Design review: a nanobody against a DUF5071 domain-containing protein

The target is a DUF5071 domain-containing protein from Alphaproteobacteria, and the sequence used here may be only one domain of it. The binder is a nanobody of 113 residues, numbered straight along the chain rather than by an antibody scheme. Structures and binding effects alike are computed, not measured; they are plausible, but they remain predictions.

Target sequence: MTQEAVSRLCRIVPVLSDQLGPAQLDAAVRLLDALVHPLSSDDIRALMRLLPREGDLAHGLNWTILHAIEASPDWPLWDTLEDRESERVRIFLVRLANDGCHPPWERGEG
Starting nanobody: QVQLQESGGGLVQAGGSLRLSCAASGNTSGIHWMGWYRQAPGKEREFVAAIENRGDTGYADSVKGRFTISRDNAKNTVYLQMNSLKPEDTAVYYCASSGLKYWGQGTQVTVSS

The two are predicted to dock like this:
Amino acid sequence: MTQEAVSRLCRIVPVLSDQLGPAQLDAAVRLLDALVHPLSSDDIRALMRLLPREGDLAHGLNWTILHAIEASPDWPLWDTLEDRESERVRIFLVRLANDGCHPPWERGEG
Amino acid sequence: QVQLQESGGGLVQAGGSLRLSCAASGNTSGIHWMGWYRQAPGKEREFVAAIENRGDTGYADSVKGRFTISRDNAKNTVYLQMNSLKPEDTAVYYCASSGLKYWGQGTQVTVSS
């Protein structure tokens, strides 16, 4: 179950982008400010789907979402990080590795 | 409450350089990223560059290779080094932070041909 602010964000657009109109951007800013922390695993999964596509920053809101996800005690959710072709996945993995956190499929190699 | 103060704007000839600064003050503990946006007369505000708390950066395509954003964590200050300036870069440059919640007053950059 996702929190109401996350559900409302998902109804604005299928994905956040630099192409948001001023009213959509203002609504997204207010909803992101209203998030209840820490995010649940369901909240994280929904917000991961809203992250902008490669080369897009959603006016900087990509980092607002990234930082909120990283602050959750449920993070990392390794099953969300399997597609290395995704720029967003690669960014999370580099940041986790810098913190000494490695995916289970990379551990235990003999 | 967060206050953002831009400085470093001015008049410069095409091909020249300027360095903008944005100093954050007040309750800055919740600032995780800061960015620069610009608005030319009669146009919508557009993203220029941003930097987040671990040093990752993003740039608009129109400025890549010419502008560099950096951060001085000790001073809570972000810098925008603008090289190879073009008349199209003329705009009021605004600093923003914390999910676009806080904005500076803007600093004018004018690039003459």

In the modelled starting complex, the nanobody sits across a patch of target helices and the loop residues Leu57, His59 and Gly60. From CDR1, binder Trp33 lies against target Gly60, Trp63 and His67, with hydrogen bonds to Thr64 and the backbone of Gly60. From CDR2, Glu52, Arg54 and Asp56 surround target Arg95, and Arg54 also forms a salt bridge with Asp99. From CDR3, Leu100 packs against Val29 and Lys101 pairs with Asp33. Framework residues Tyr37 and Phe47 reach His59 and Leu57. Each variant below carries its swaps on the incumbent, the best design so far.

1. Met34Ile is the first swap, and it is predicted to make the nanobody bind the target better, so it becomes the incumbent. Position 34 is in CDR1 and has no steady target contact with either side chain. The modelled changes are in its neighbours: Tyr37 and Phe47 now pack on target His59, and Asn53 on His67. The benefit therefore looks indirect, perhaps through a small shift in how the binder's own residues pack.

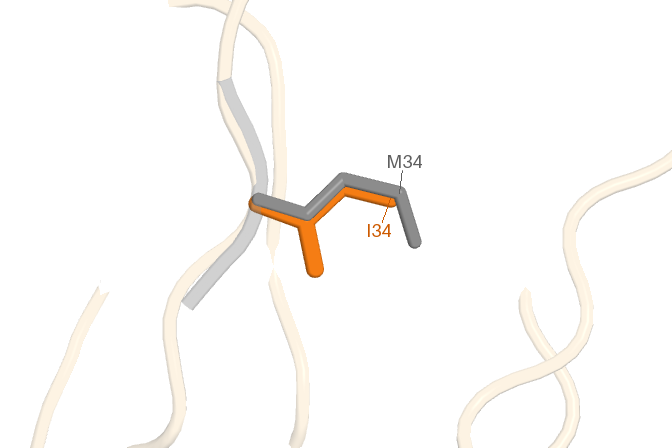
Close-up of Met34Ile, with the old side chain in gray and the new one in orange; no target residue, which would be blue, is close enough to be drawn. Only one of the repeated predictions is pictured each time, with dashes for its possible hydrogen bonds; the text counts only contacts that most of the models share.

2. Arg54Asp in CDR2 is likely a far poorer binder than the incumbent, by prediction, and is dropped. Arg54 hydrogen-bonds to the backbone of target Arg95, packs along that residue despite the like charge, and forms a salt bridge with Asp99. With Asp54 the model no longer settles on a reliable placement. A likely reason is charge: the swap puts a negative side chain where a positive one was paired with an acidic residue.

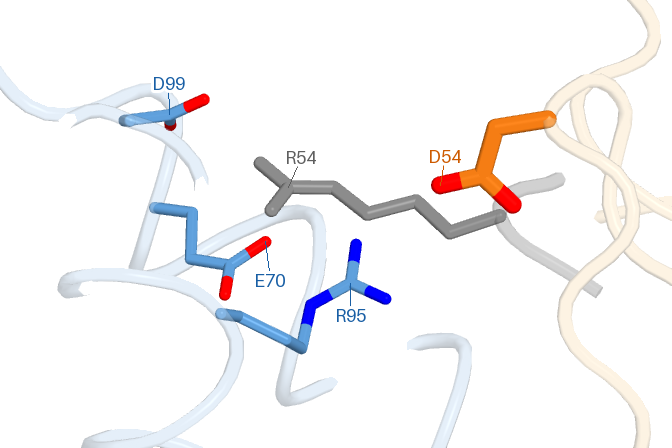
Close-up of Arg54Asp, with target residues Glu70, Arg95 and Asp99.

3. Gly30Ser in CDR1 leaves predicted binding flat against the incumbent, which stays as it is. Neither the glycine nor the serine has a steady contact with the target. A small polar side chain that meets nothing on the other side would be expected to matter little.

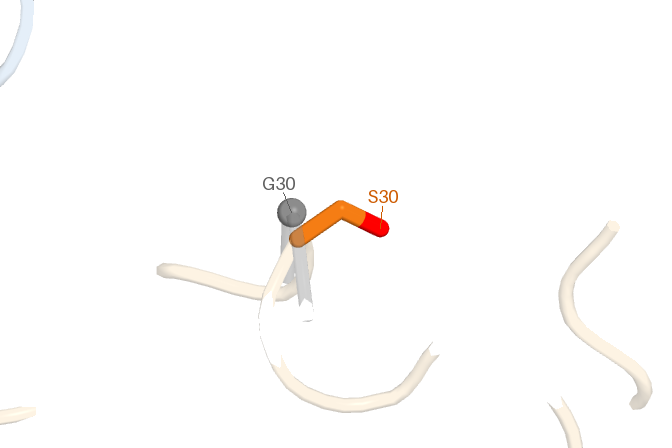
Close-up of Gly30Ser; no target residue is close enough to be drawn.

4. His32Leu, also in CDR1, is predicted to make the nanobody bind the target better, and it is carried forward. Both the old histidine and the new leucine pack on target His67. Nearby, binder Asn53 exchanges its packing on His67 for a hydrogen bond to it. One plausible reading is that a greasy, uncharged side chain suits this packing role better than a polar ring does.

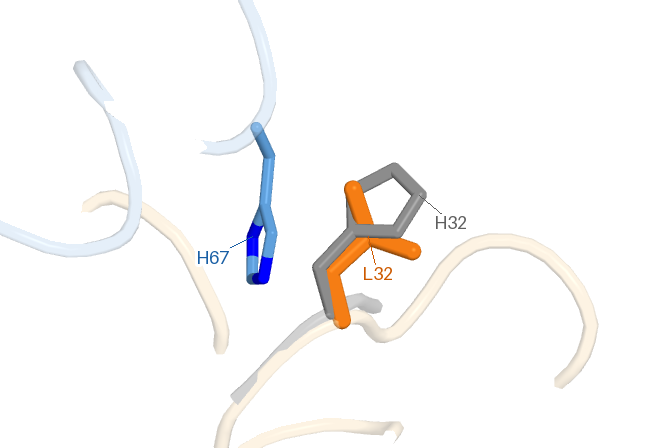
Close-up of His32Leu, with target residue His67.

5. Lys101Phe in CDR3 is likely a poorer binder than the incumbent, by prediction, and is not kept. Lys101 forms a salt bridge with target Asp33. Phe101 packs on Val29 and Asp33 instead, and the Asn53 hydrogen bond to His67 also disappears. The added hydrophobic contact apparently does not repay the loss of a positive charge beside an acidic residue.

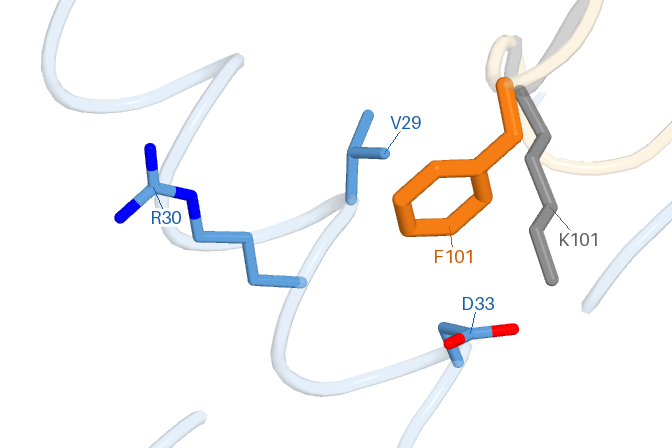
Close-up of Lys101Phe, with target residues Val29, Arg30 and Asp33.

6. Ala50Val + Arg54Glu, both in CDR2, sends predicted binding far down against the incumbent, which is retained. Ala50 only grazes target Trp63, while Arg54 holds Arg95 and Asp99 as before. The double variant has no dependable modelled pose, so its new contacts cannot be read. Reversing the charge opposite Asp99 is a likely contributor, in keeping with Arg54Asp, but the share due to Ala50Val is unknown.

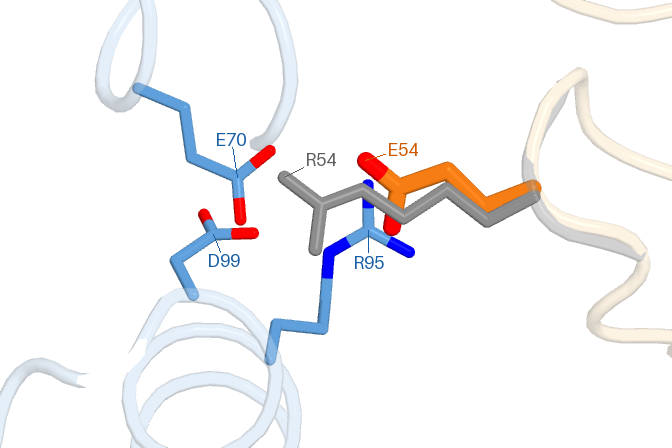
Close-up of Arg54Glu, with the variant laid onto the earlier design's pose and target residues Glu70, Arg95 and Asp99.

7. Thr57Lys, late in CDR2, is predicted to make the nanobody bind the target no differently, and the incumbent stands. Thr57 has only a marginal contact with target Trp63, and Lys57 has the same. The longer, charged side chain finds no new partner in the model, which fits the flat result.

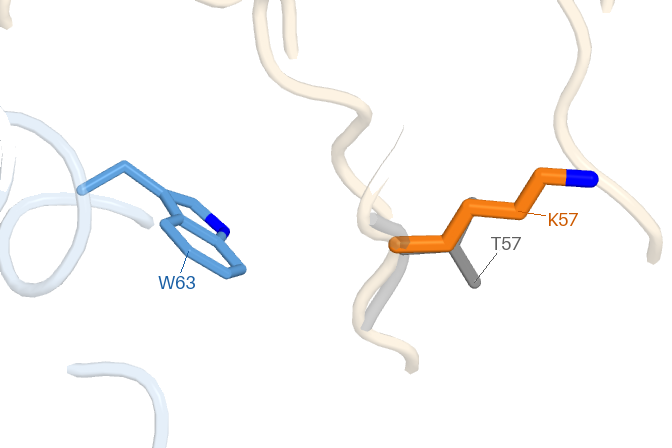
Close-up of Thr57Lys, with target residue Trp63.

8. Asp56Leu in CDR2 is likely a better binder than the incumbent, by prediction, and replaces it. Asp56 packs on target Trp63 and forms a salt bridge with Arg95. Leu56 gives up that charge pair but packs on both residues, and binder Trp33 gains contact with Leu61. Hydrophobic packing beside the tryptophan may be worth more here than the salt bridge, particularly as Glu52 still pairs with Arg95.

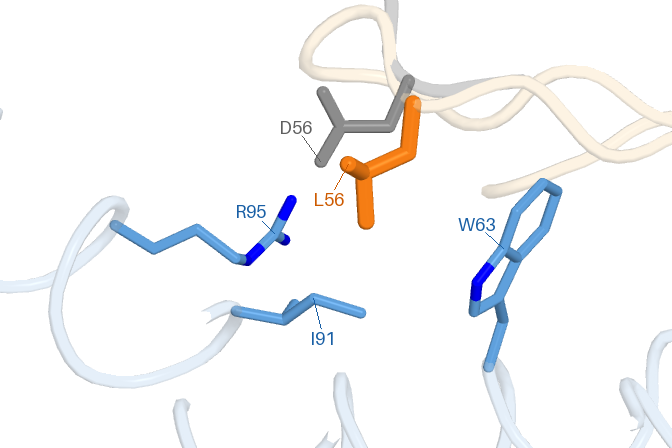
Close-up of Asp56Leu, with target residues Trp63, Ile91 and Arg95.

9. Arg54Asn puts predicted binding far down against the incumbent, and it is set aside. The arginine's hydrogen bond to the Arg95 backbone and its salt bridge with Asp99 are both gone, leaving Asn54 with a glancing touch on Arg95. Hydrogen bonds made elsewhere by Trp33 and Asn53 are lost as well. Asparagine is shorter and uncharged, so it probably cannot replace what the arginine does.

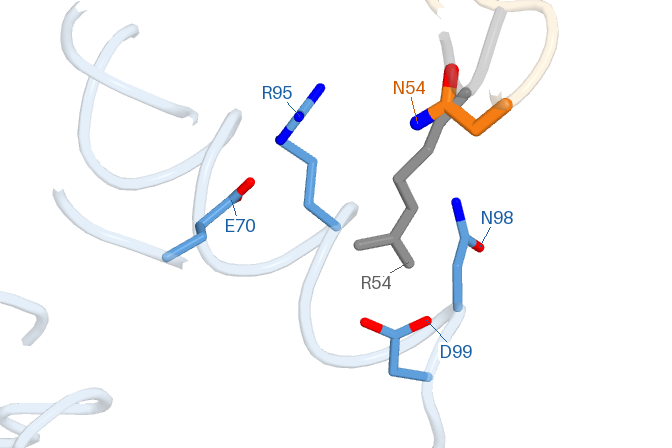
Close-up of Arg54Asn, with target residues Glu70, Arg95, Asn98 and Asp99.

10. Asn53Thr in CDR2 is predicted to make the nanobody bind the target no differently, so the incumbent is unchanged. Asn53 hydrogen-bonds to target His67, whereas Thr53 hardly meets it. A hydrogen bond from the backbone of binder Gly99 to Thr64 also drops out. With both losses and no predicted penalty, these bonds seem to add little.

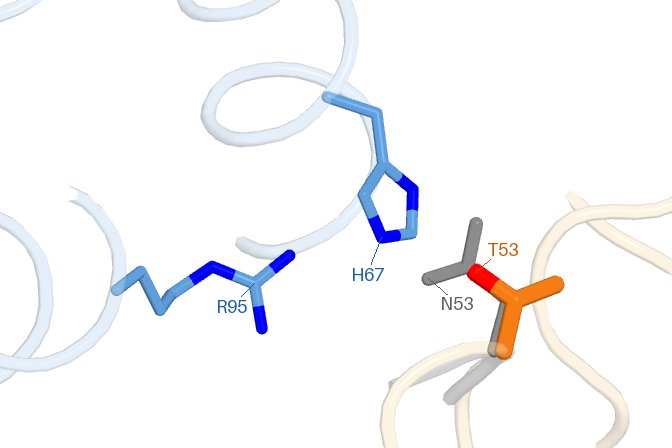
Close-up of Asn53Thr, with target residues His67 and Arg95.

11. Gly30Ser + Ser98Gly, one swap in CDR1 and one in CDR3, is likely a better binder than the incumbent, by prediction, and is carried forward. Ser30 again has no steady target contact. Ser98 had a slight contact with target Thr64, which Gly98 lacks, and the Gly99 backbone hydrogen bond to Thr64 is lost too. The contacts do not explain the gain. Gly30Ser alone was flat on an earlier incumbent, but Ser98Gly has no test of its own, so the credit stays with the pair.

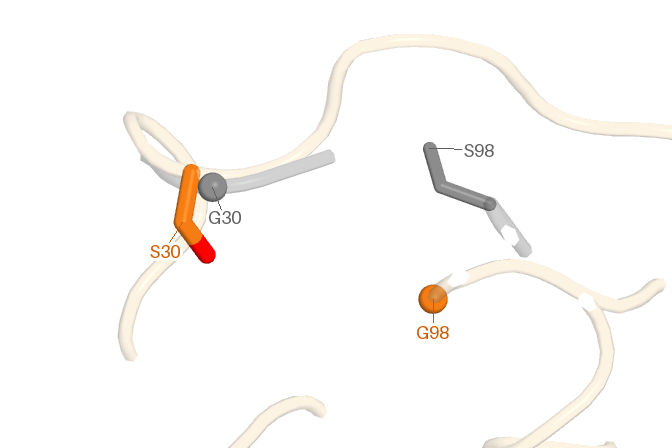
Close-up of Ser98Gly and Gly30Ser; no target residue is close enough to be drawn.

12. Leu100Lys in CDR3 takes predicted binding far down against the incumbent, and it is rejected. Leu100 packs on target Val29 and Leu61, two hydrophobic side chains. With Lys100 the model finds no trustworthy pose. Placing a charged side chain against a greasy surface is the probable cause.

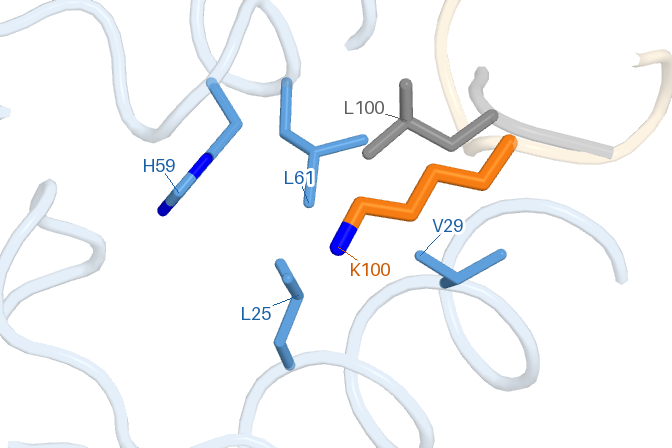
Close-up of Leu100Lys, with the variant laid onto the earlier design's pose and target residues Leu25, Val29, His59 and Leu61.

13. Thr57Met is predicted to make the nanobody bind the target no differently, and the incumbent remains. The methionine, like the threonine, makes only fringe contact with target Trp63. Together with Thr57Lys, this suggests that position 57 lies too far out for its side chain to count for much.

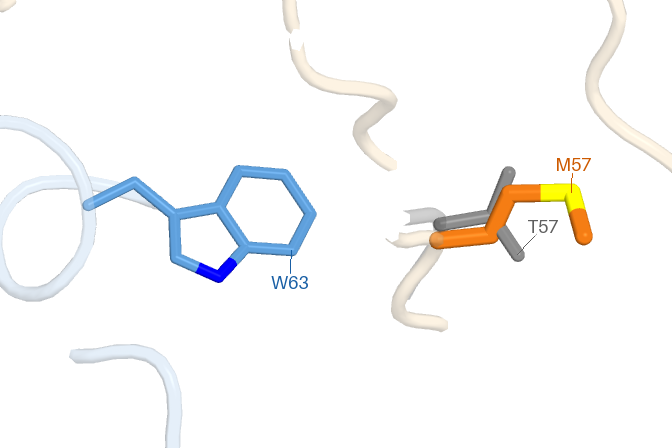
Close-up of Thr57Met, with target residue Trp63.

14. Trp33Leu + Leu56Arg, in CDR1 and CDR2, is likely a far poorer binder than the incumbent, by prediction, and goes no further. Trp33 packs on target Gly60, Leu61, Trp63 and His67 and hydrogen-bonds to Thr64 and the Gly60 backbone; Leu56 packs on Trp63. The variant has no reliable modelled pose. Leucine cannot make the tryptophan's side-chain hydrogen bonds, and arginine brings a charge to a hydrophobic contact, but the two effects cannot be separated.

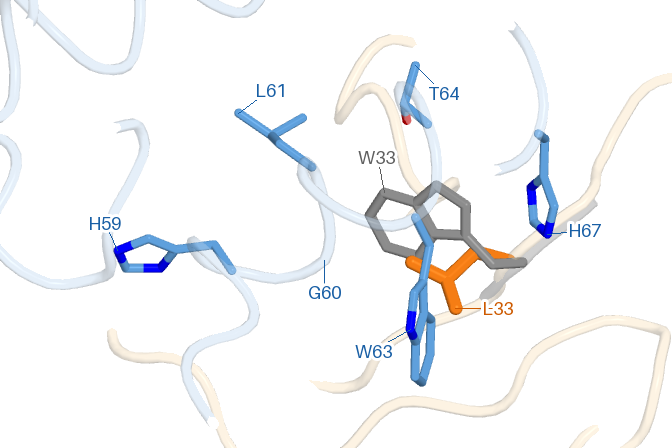
Close-up of Trp33Leu, with the variant laid onto the earlier design's pose and target residues His59, Gly60, Leu61, Trp63, Thr64 and His67.

15. Lys101His puts predicted binding down against the incumbent, which is kept. Lys101 packs on target Asp33 and forms a salt bridge with it; His101 just brushes the same residue. Histidine is shorter and often uncharged, so it is likely a weaker partner for the aspartate.

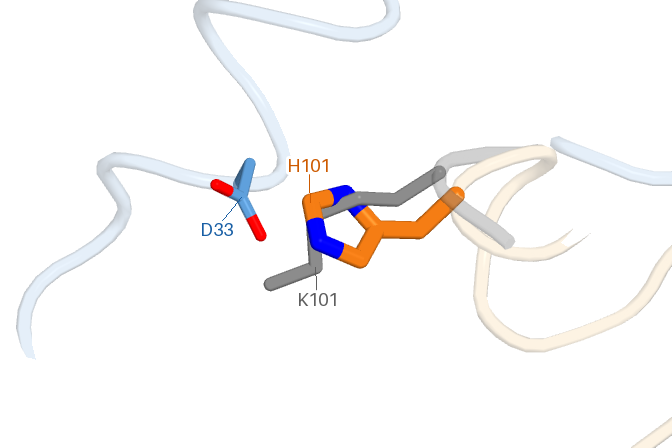
Close-up of Lys101His, with target residue Asp33.

16. Ile51Thr in CDR2 is predicted to make the nanobody bind the target no differently, and the incumbent holds. Both side chains touch target Trp63 only lightly. Binder Glu52 picks up packing on His67, with no predicted benefit. So slight a contact probably leaves little to gain or lose.

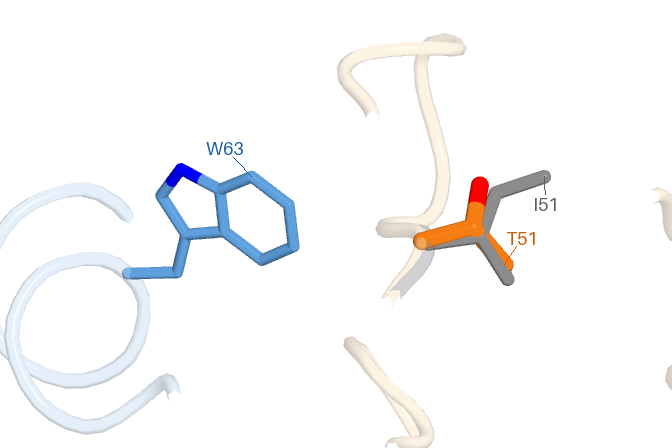
Close-up of Ile51Thr, with target residue Trp63.

17. Asn53Gln is likely on par with the incumbent, by prediction, and is not adopted. The hydrogen bond from Asn53 to target His67 is lost, and Gln53 makes only faint contact with that residue. As with Asn53Thr, losing this bond carries no visible cost.

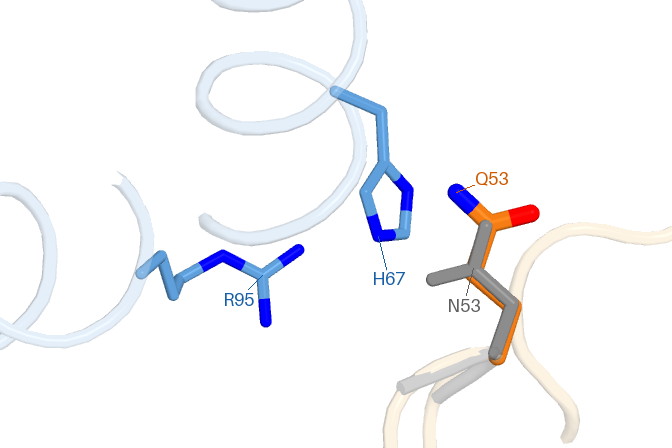
Close-up of Asn53Gln, with target residues His67 and Arg95.

The overall best is therefore the variant from trial 11, which joins His32Leu, Met34Ile, Asp56Leu, Gly30Ser and Ser98Gly. It is predicted to bind far better than the starting design, and its modelled interface is a confident one.

Final nanobody: QVQLQESGGGLVQAGGSLRLSCAASGNTSSILWIGWYRQAPGKEREFVAAIENRGLTGYADSVKGRFTISRDNAKNTVYLQMNSLKPEDTAVYYCASGGLKYWGQGTQVTVSS

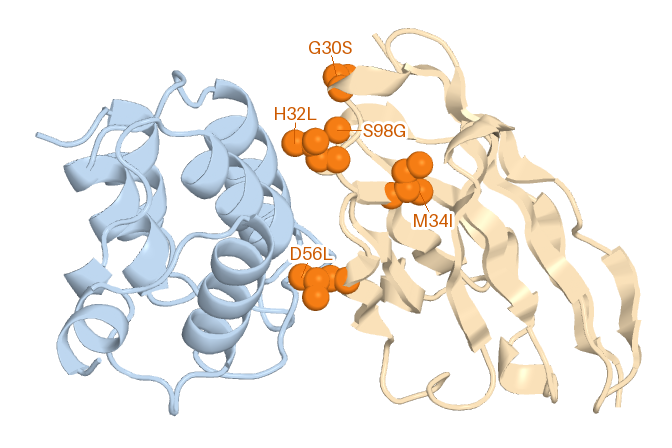
The whole final complex, with the target in pale blue, the binder in pale orange, and the side chains that differ from the start as orange spheres.

What this target wants, as far as the predictions show, is a binder that meets its hydrophobic and charged areas in kind. Arg54 looks hardest to replace: Asp and Asn each cost a great deal, and Glu fared as badly alongside Ala50Val. The predictions favor a long, positive side chain there, reaching the Arg95 backbone and Asp99. Position 101 wants lysine opposite Asp33, since neither Phe nor His makes up for it.

Position 100 favors a hydrophobic residue against Val29 and Leu61, and lysine should be avoided. Leucine is favored at position 32 against His67, and at position 56 against Trp63, even at the cost of a salt bridge. Trp33 has the broadest set of contacts and is best kept, although its only replacement came together with Leu56Arg, so neither change is judged alone.

Positions 51, 53 and 57 tolerate the swaps tried and offer little leverage. Ile34 helps without touching the target, and the Ser30 and Gly98 pair helps for reasons the contacts do not show, so both are worth keeping without leaning on an explanation.